# An antibody Fv against a Pseudomonas hydrolase-like protein

The target is a putative hydrolase or acyltransferase of the alpha/beta superfamily from Pseudomonas, possibly a single domain of it.

Target sequence: MTTLKLAIKDFELNVSIRGQGSPLLLINGLGGLIRTFDPLREELADYRTTTLDVLGVGKSQMPRWPMRLPGHANLIAEMLKQLGINQVDVFGVSWGGALAQEFALRYPRMVRRLILAATSSGPAMLVKPADILDFCQKQQRKTAQA

The site combines strands and a loop near the N-terminus with the end of a helix, and mixes hydrophobic side chains with charges of both signs. All structures and binding changes here come from computation, not experiment.

Starting Fv: VH: EVQLQESGPSLVKPSQTLSLTCSVTGDSVSNDSWSWIRKFPGNKLEYMGYILSEEITIYHPSLKSRISITRDTSKNQHYLQLSSVTTEDTATYYCANYRGYYWGEGTLVTVSA VL: DIVLTQSPATLSVTPGDSVSLSCRASQSVRDNLHWYQQKSHESPRLLIKYASTLFSGIPSRFSGSGSGTDFTLSINSVETEDFGMYFCQQIDQATRTFGGGTKLEIK

The two are predicted to dock like this:
């Protein structure tokens, strides 16, 4: 597992890369931190997962002005390119789902498959159901137990 | 002030491995990402690659089978290794940070029998 | 690879002239283009980052413009210290590339 501060244009992003295999981008809901995905990433051993603290979150830079979804999508595209990732499956949760959709619209050639979890109760089943379904089942159990 | 200084041999024989060190002062090597660039005779620049972490390196595709970029946080240094060199690898080698804000002075390496 | 074509290859000028140097990319690099100066016996020096942003400590006679595939470095009133090589670099992709350079020389 590698966590680094990556300079993209005039911004600094806290980025985490973990695992080996097919590239998969994980986008948190608003305020979510890199470590929020730790349980899911343990179950995704066949994926090279990338996640970040978006601007204004966690160890990433706090912007002077709020950044809109297109701006965040542009930074994600830059991040992936500098990491040498030209095409990626994308998983987004809640607000991260909206960002994932914006990213897919702006950079369609970079997005292989798009998976959206609109609620904590279940994801949209878009790609590789076994791996993503297992994540969703674990999140549902975690939410029910709290 | 961040300063970078290349060191290593100025003459390397064909088929050997070229090994260069970049010493960083004024900041920790773990606080930035680091790159190697070379300038051939005739003023052609080639971006050889960069290291973001011990697990994440990006190399020019033409060099990928021969190049290694590594770092050592305890010595505050990063390194270039280029294996199986030929006379076509004769160039001035520069270390720089990832964004290109800080450059070393450069070191000429000649590959000759 | 993204190929950057710089023109002219050589530009001969008198100090005080204003000049423009061209860099053309084989595909869009958006604004992910840097300009460097390299004088004899010196390391490259960043002049302009991200197509148009003047780097810290660089004189305001230097400016950059363009986006996508066509970029221009402008020098207003060339000074004797400005003679040397000028390179564009794209950073849009992880495989970063430089242009072939433009030599700015005294007429």
């Amino acid at each position: 597992m590698t966590t680094l501060k990556l300079a993209i244009k005039d911004f600094e992003l806290n980025v985490s890369i973990r695992g080996q295999g097919s590239p998969l981008l994980l986008i948190n809901g608003l305020g979510g931190l890199i470590r929020t995905f730790d349980p899911l990433r343990e179950e995704l051993a066949d994926y090279r997962t990338t996640t970040l603290d978006v601007l204004g979150v966690g160890k990433s830079q706090m912007p002077r002005w709020p950044m809109r979804l297109p701006g965040h999508a542009n930074l994600i595209a830059e991040m992936l390119k500098q990491l040498g990732i030209n095409q990626v499956d994308v998983f987004g949760v809640s607000w991260g789902g909206a960002l994932a959709q914006e990213f897919a619209l702006r950079y369609p050639r970079m997005v292989r498959r798009l998976i959206l979890a609109a609620t904590s109760s279940g994801p949209a089943m878009l790609v590789k159901p076994a791996d993503i379904l297992d994540f969703c089942q674990k999140q549902q159990r975690k939410t029910a137990q709290a | 002030e961040v300063q970078l200084q290349e060191s290593g041999p100025s003459l390397v024989k064909p088929s050997q491995t070229l090994s260069l060190t970049c010493s960083v002062t004024g900041d920790s090597v773990s606080n930035d990402s680091w790159s190697w660039i070379r300038k051939f005779p005739g003023n052609k620049l080639e971006y050889m690659g960069y290291i973001l972490s011990e697990e994440i390196t990006i190399y020019h595709p033409s060099l990928k089978s021969r190049i290694s970029i590594t770092r050592d946080t305890s010595k505050n240094q990063h390194y270039l290794q280029l294996s199986s060199v030929t006379t076509e690898d004769t160039a001035t080698y520069y270390c720089a940070n990832y964004r290109g804000y800080y450059w070393g002075e450069g070191t000429l390496v000649t590959v000759s029998a | 690879d993204i190929v950057l074509t710089q023109s002219p290859a050589t530009l001969s000028v008198t100090p005080g002239d204003s000049v423009s140097l061209s860099c053309r990319a084989s595909q869009s690099v958006r604004d992910n283009l840097h300009w460097y100066q390299q004088k004899s016996h010196e390391s490259p020096r960043l002049l302009i980052k991200y197509a148009s942003t003047l780097f810290s400590g660089i004189p305001s006679r230097f400016s950059g413009s363009g986006s996508g595939t066509d970029f221009t470095l402008s020098i207003n009133s060339v000074e004797t210290e400005d003679f040397g090589m000028y390179f564009c670099q794209q950073i849009d992709q992880a495989t970063r590339t430089f242009g072939g350079g433009t030599k700015l020389e005294i007429k």

Numbering runs sequentially along each chain. Residues marked VH or VL are the antibody's, and all others are the target's. Each trial mutates the template, the best design so far.

## VL and the charged helix

Trial 1. VL Arg30 forms a salt bridge with target Glu78 and a hydrogen bond with Tyr107, but lies near the positive Lys81. What does VL Arg30→Met do?

Prediction: Computed binding goes up, and this becomes the template. The methionine only grazes Glu78. Relieving repulsion from Lys81 may outweigh the lost polar contacts.

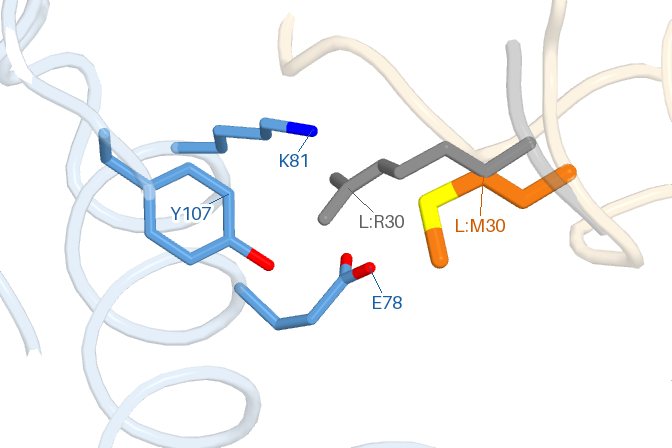
VL Arg30→Met beside target Glu78, Lys81 and Tyr107, with the old side chain gray, the new one orange and the target blue. Dashes in these pictures mark polar contacts in a single prediction; the description keeps to bonds found in a majority of the models.

Trial 2. VL Asp92 pairs with target Lys81, close to the negative Glu78. How does the longer acid of VL Asp92→Glu fare?

Prediction: The variant is predicted to bind worse. The salt bridge survives, but Gln82 loses its hydrogen bonds to VH Tyr98, VL Arg96 and the VL Ile91 backbone. The extra length may shift the loop against the helix.

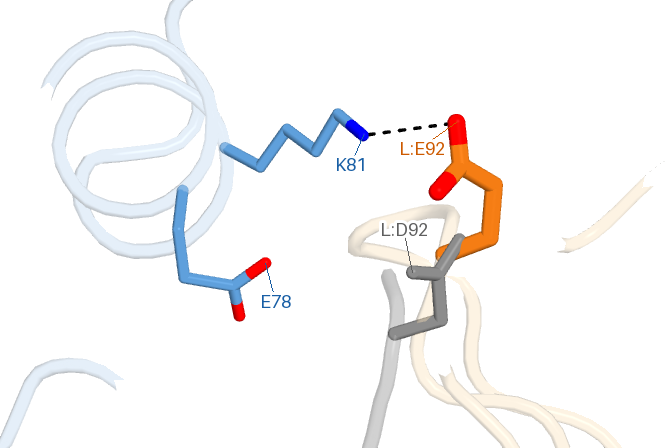
VL Asp92→Glu with target Glu78 and Lys81.

Trial 3. VL Gln93 just brushes target Lys81 and Gln82. What follows from VL Gln93→Asp?

Prediction: The mutation is computed to be unfavorable. The aspartate finds no steady partner, and VL Ile91 and VL Arg96 lose their hydrogen bonds to Gln82. An acid near a lysine apparently gains little without pairing with it.

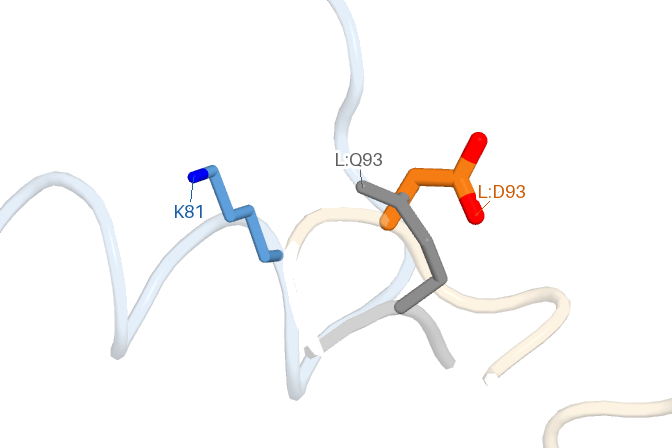
VL Gln93→Asp near target Lys81.

## The VH loops, the strands and Gln82

Trial 4. VH Tyr98 packs against target Leu6 and hydrogen-bonds to Gln82. What happens with VH Tyr98→Ile?

Prediction: Computed binding goes up, and the mutation is kept. The isoleucine and VH Tyr50 now pack against Gln82, and VH Arg99 bonds to the Phe11 backbone, though VL Asp31 and VL Tyr50 lose polar contacts with Lys9. The smaller side chain may let neighboring loops settle closer.

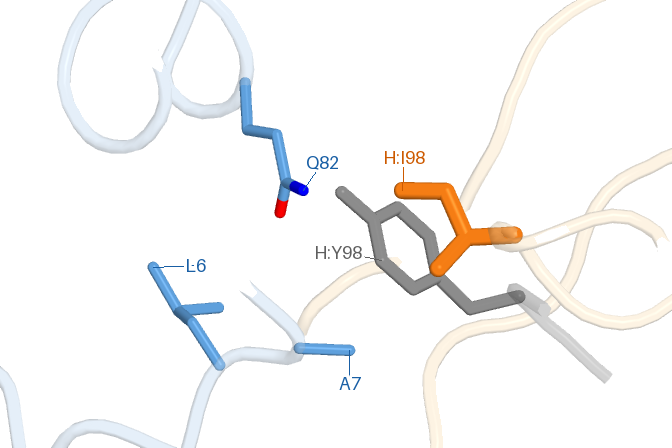
VH Tyr98→Ile with target Leu6, Ala7 and Gln82.

Trial 5. VH Ser53 makes only glancing contact with target Thr2 and Leu4. What does the added methyl of VH Ser53→Thr bring?

Prediction: Computed binding goes down sharply. The threonine packs against Leu4, so the contacts do not explain the loss. Branching might strain this turn.

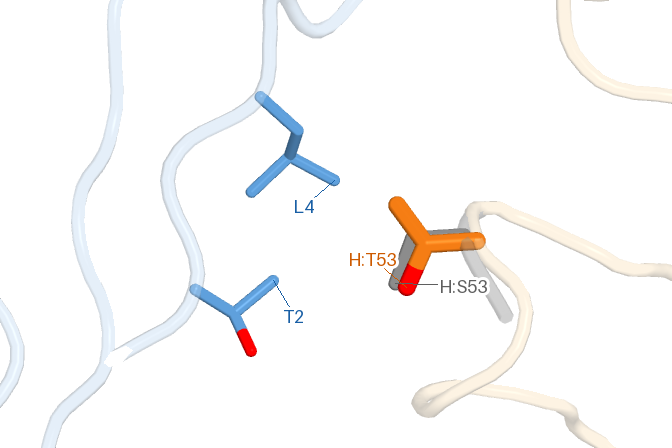
VH Ser53→Thr beside target Thr2 and Leu4.

Trial 6. VH Glu55 hydrogen-bonds to target Thr2, VL Ile91 skims Glu78, and VH Asp32 and VH Glu54 have no steady partners. What comes of combining VH Asp32→Gln, VH Glu54→Asp, VH Glu55→Val and VL Ile91→Thr?

Prediction: The combination is computed to be favorable and becomes the template. Of the new residues, only the valine holds a contact, packing against Thr2. Across the interface, VL Asp31 regains its salt bridge with Lys9 and VL Asn32 also bonds to that lysine, while VL Tyr50 leaves Glu78. No single mutation can be credited.

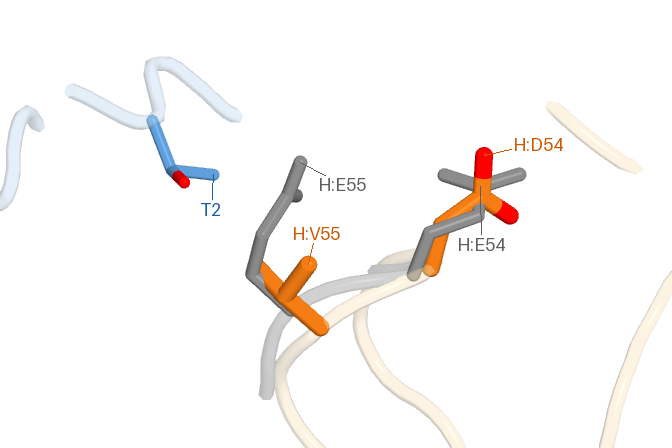
VH Glu55→Val and VH Glu54→Asp near target Thr2.

## Around Lys9, Glu78 and Lys81

Trial 7. VL Asp92 still pairs with target Lys81, with Glu78 nearby. What if VL Asp92→Arg reverses its charge?

Prediction: The variant is predicted to bind far worse, and no reliable complex emerges. A long cation beside Lys81 probably replaces attraction with repulsion. Since glutamate also fell short, both length and charge seem to matter.

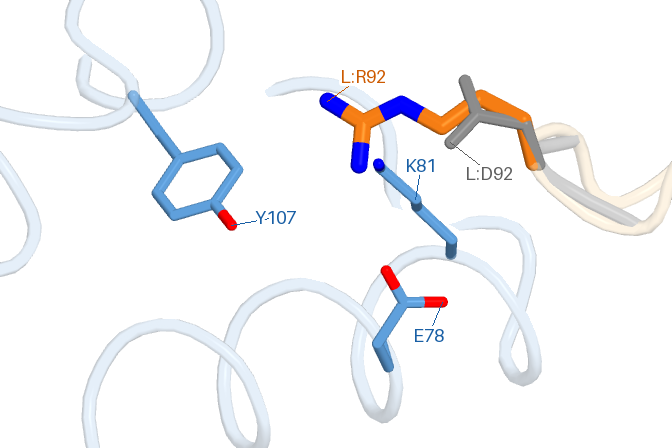
VL Asp92→Arg, overlaid on the template's pose, with target Glu78, Lys81 and Tyr107.

Trial 8. VL Asn32 hydrogen-bonds to both target Lys9 and Glu78. How does the similarly shaped VL Asn32→Asp compare?

Prediction: Computed binding goes down. The aspartate forms salt bridges with Lys9 and Lys81 but sits close to Glu78. A neutral amide, which both donates and accepts hydrogen bonds, probably suits these mixed charges better.

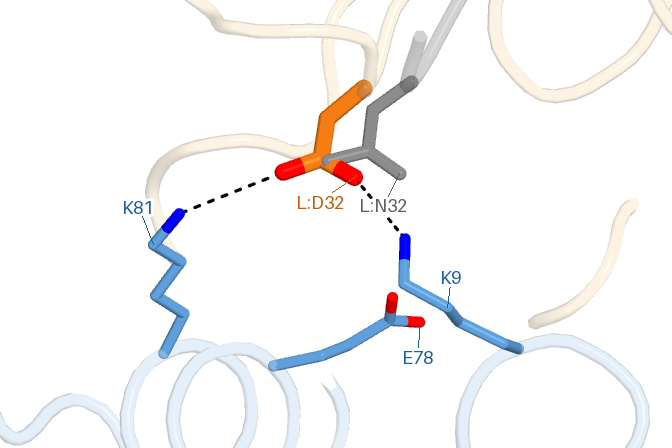
VL Asn32→Asp among target Lys9, Glu78 and Lys81.

Trial 9. VH Arg99 rests on target Ala7 and bonds to the backbone of Lys9 and Phe11. VL Asn32 links Lys9 and Glu78, VL Tyr50 packs against Lys9, and VL Asp92 pairs with Lys81. What results from VH Arg99→Asn, VL Asn32→Tyr, VL Tyr50→Thr and VL Asp92→Thr together?

Prediction: The set is computed to be strongly unfavorable, and its placement on the target is uncertain. It may remove too much of the polar network at once, though the individual costs cannot be separated.

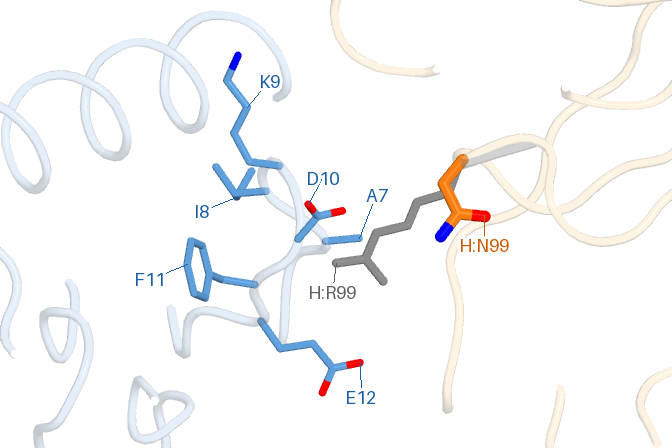
VH Arg99→Asn, overlaid on the template's pose, beside target Ala7 through Glu12.

## CDR-H2 and the end of the helix

Trial 10. VH Leu52 packs against target Leu6 and Gln82, and VL Asp31 pairs with Lys9. VH Ser53 lightly touches Thr2 and Leu4, as VH Tyr101 does Asp10. What about VH Leu52→Ser, VH Ser53→Arg, VH Tyr101→Trp and VL Asp31→Glu?

Prediction: Computed binding goes down steeply, with no dependable docking arrangement. Lost hydrophobic packing or crowding at VH position 53 could contribute, but neither is isolated.

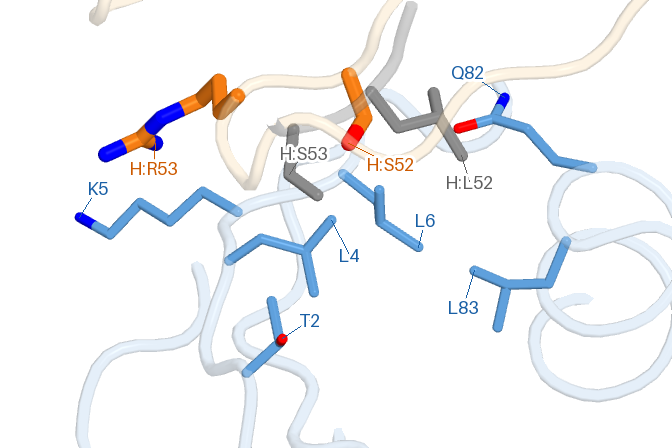
VH Leu52→Ser and VH Ser53→Arg, overlaid on the template's pose, near target Thr2, Leu4, Leu6 and Gln82.

Trial 11. VH Ile56 packs against target Leu83. What is the effect of VH Ile56→Gly?

Prediction: This variant is predicted to bind much worse. The glycine holds no contact. VH Leu52 trades Leu6 for Leu83, while VH Ser53 and VH Val55 meet Leu4. These shifts apparently cannot replace the missing side chain, and glycine may also loosen the loop.

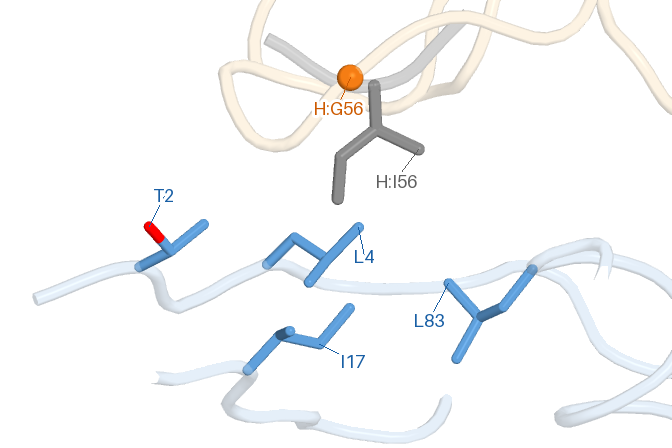
VH Ile56→Gly with target Thr2, Leu4, Ile17 and Leu83.

Trial 12. VH Tyr50 packs against target Gln82 and hydrogen-bonds to its backbone. Where does VH Tyr50→Leu lead?

Prediction: The mutation is computed to be highly unfavorable. The leucine has no steady contact, and VH Leu52 and VH Ile98 also stop packing against Gln82. New hydrogen bonds to Gln82 from VL Thr91 and VL Arg96 do not compensate. The tyrosine's ring and hydroxyl probably position the helix for its neighbors.

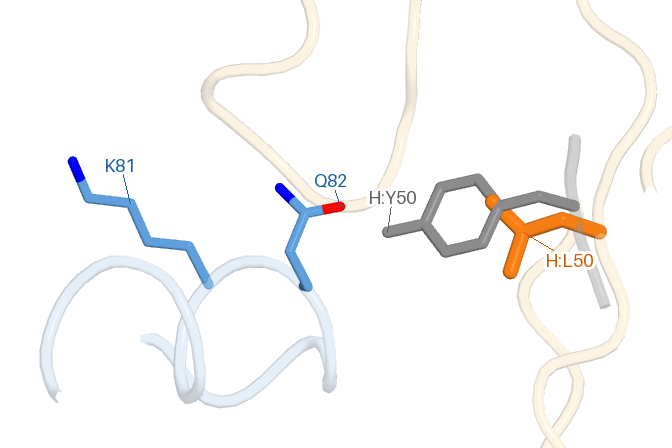
VH Tyr50→Leu beside target Lys81 and Gln82.

Trial 13. VH Leu52 lies against target Leu6 and Gln82. How does its isomer fare in VH Leu52→Ile?

Prediction: Computed binding is about unchanged, so the template stays. The isoleucine keeps Gln82 but not Leu6, and VH Val55 leaves Thr2. Similar hydrophobic bulk appears sufficient here.

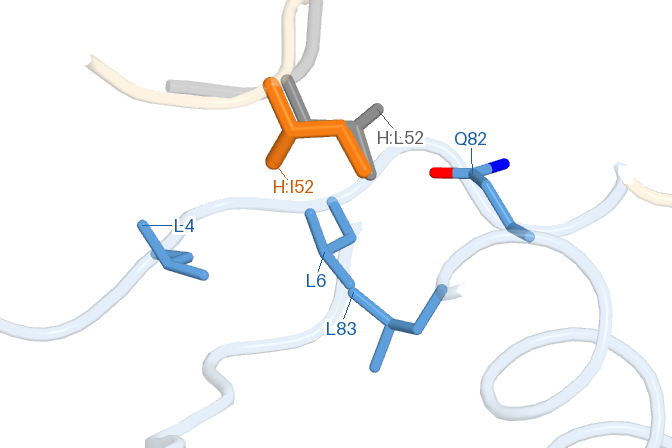
VH Leu52→Ile with target Leu4, Leu6, Gln82 and Leu83.

Trial 14. VH Tyr50 holds target Gln82, VH Ile56 meets Leu83, VL Met30 now packs against Tyr107, and VL Lys49 pairs with Asp10. What do VH Tyr50→Met, VH Ile56→Val, VL Met30→Ser and VL Lys49→Trp do together?

Prediction: Computed binding goes down by a wide margin, and the complex cannot be modelled with confidence. Losing VH Tyr50 is a plausible cause, given trial 12, but the other mutations may contribute.

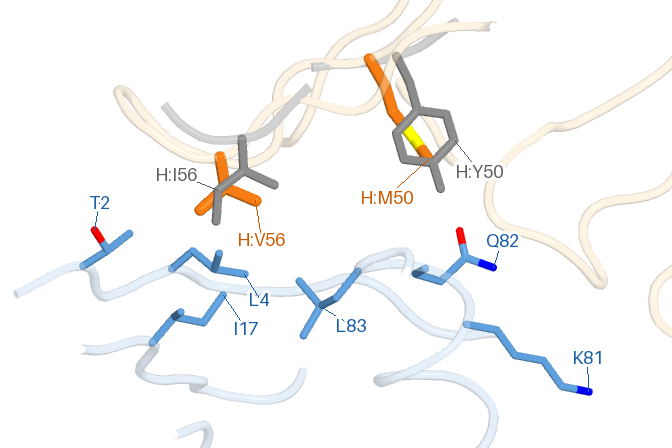
VH Ile56→Val and VH Tyr50→Met, overlaid on the template's pose, near target Leu4, Ile17, Gln82 and Leu83.

## What the target wants

The best design is the template from trial 6, carrying VL Arg30→Met, VH Tyr98→Ile, VH Asp32→Gln, VH Glu54→Asp, VH Glu55→Val and VL Ile91→Thr. It is predicted to bind far better than the starting Fv, with a confidently modelled interface.

Final Fv: VH: EVQLQESGPSLVKPSQTLSLTCSVTGDSVSNQSWSWIRKFPGNKLEYMGYILSDVITIYHPSLKSRISITRDTSKNQHYLQLSSVTTEDTATYYCANIRGYYWGEGTLVTVSA VL: DIVLTQSPATLSVTPGDSVSLSCRASQSVMDNLHWYQQKSHESPRLLIKYASTLFSGIPSRFSGSGSGTDFTLSINSVETEDFGMYFCQQTDQATRTFGGGTKLEIK

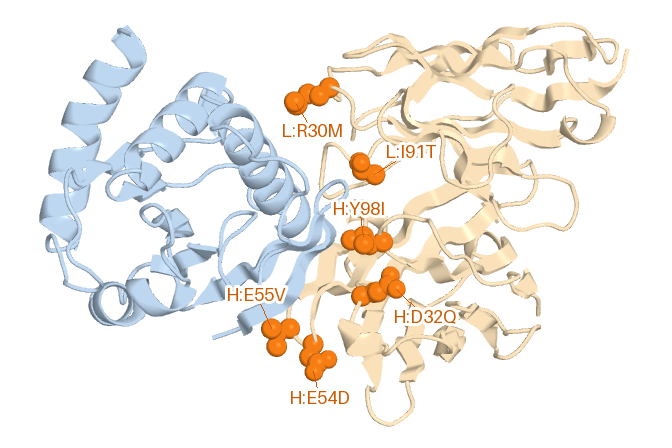
The final complex, with the target pale blue, the Fv pale orange and the side chains that differ from the start as orange spheres.

The predictions favor enclosing target Gln82 with tyrosine at VH 50, leucine or isoleucine at VH 52 and isoleucine at VH 98, while VH Ile56 covers Leu83. The target's loop is met by VH Arg99 along its backbone, VL Asp31 and VL Tyr50 at Lys9, and VL Lys49 at Asp10, although none of these was tested alone.

Near the mixed charges of Lys9, Glu78 and Lys81, the predictions favor neutral methionine at VL 30, an amide at VL 32 and a short acid at VL 92. They argue against arginine near Lys81, added acids at VL 32 or 93, enlarging VH Ser53, and giving up VH Tyr50 or the bulk of VH Ile56.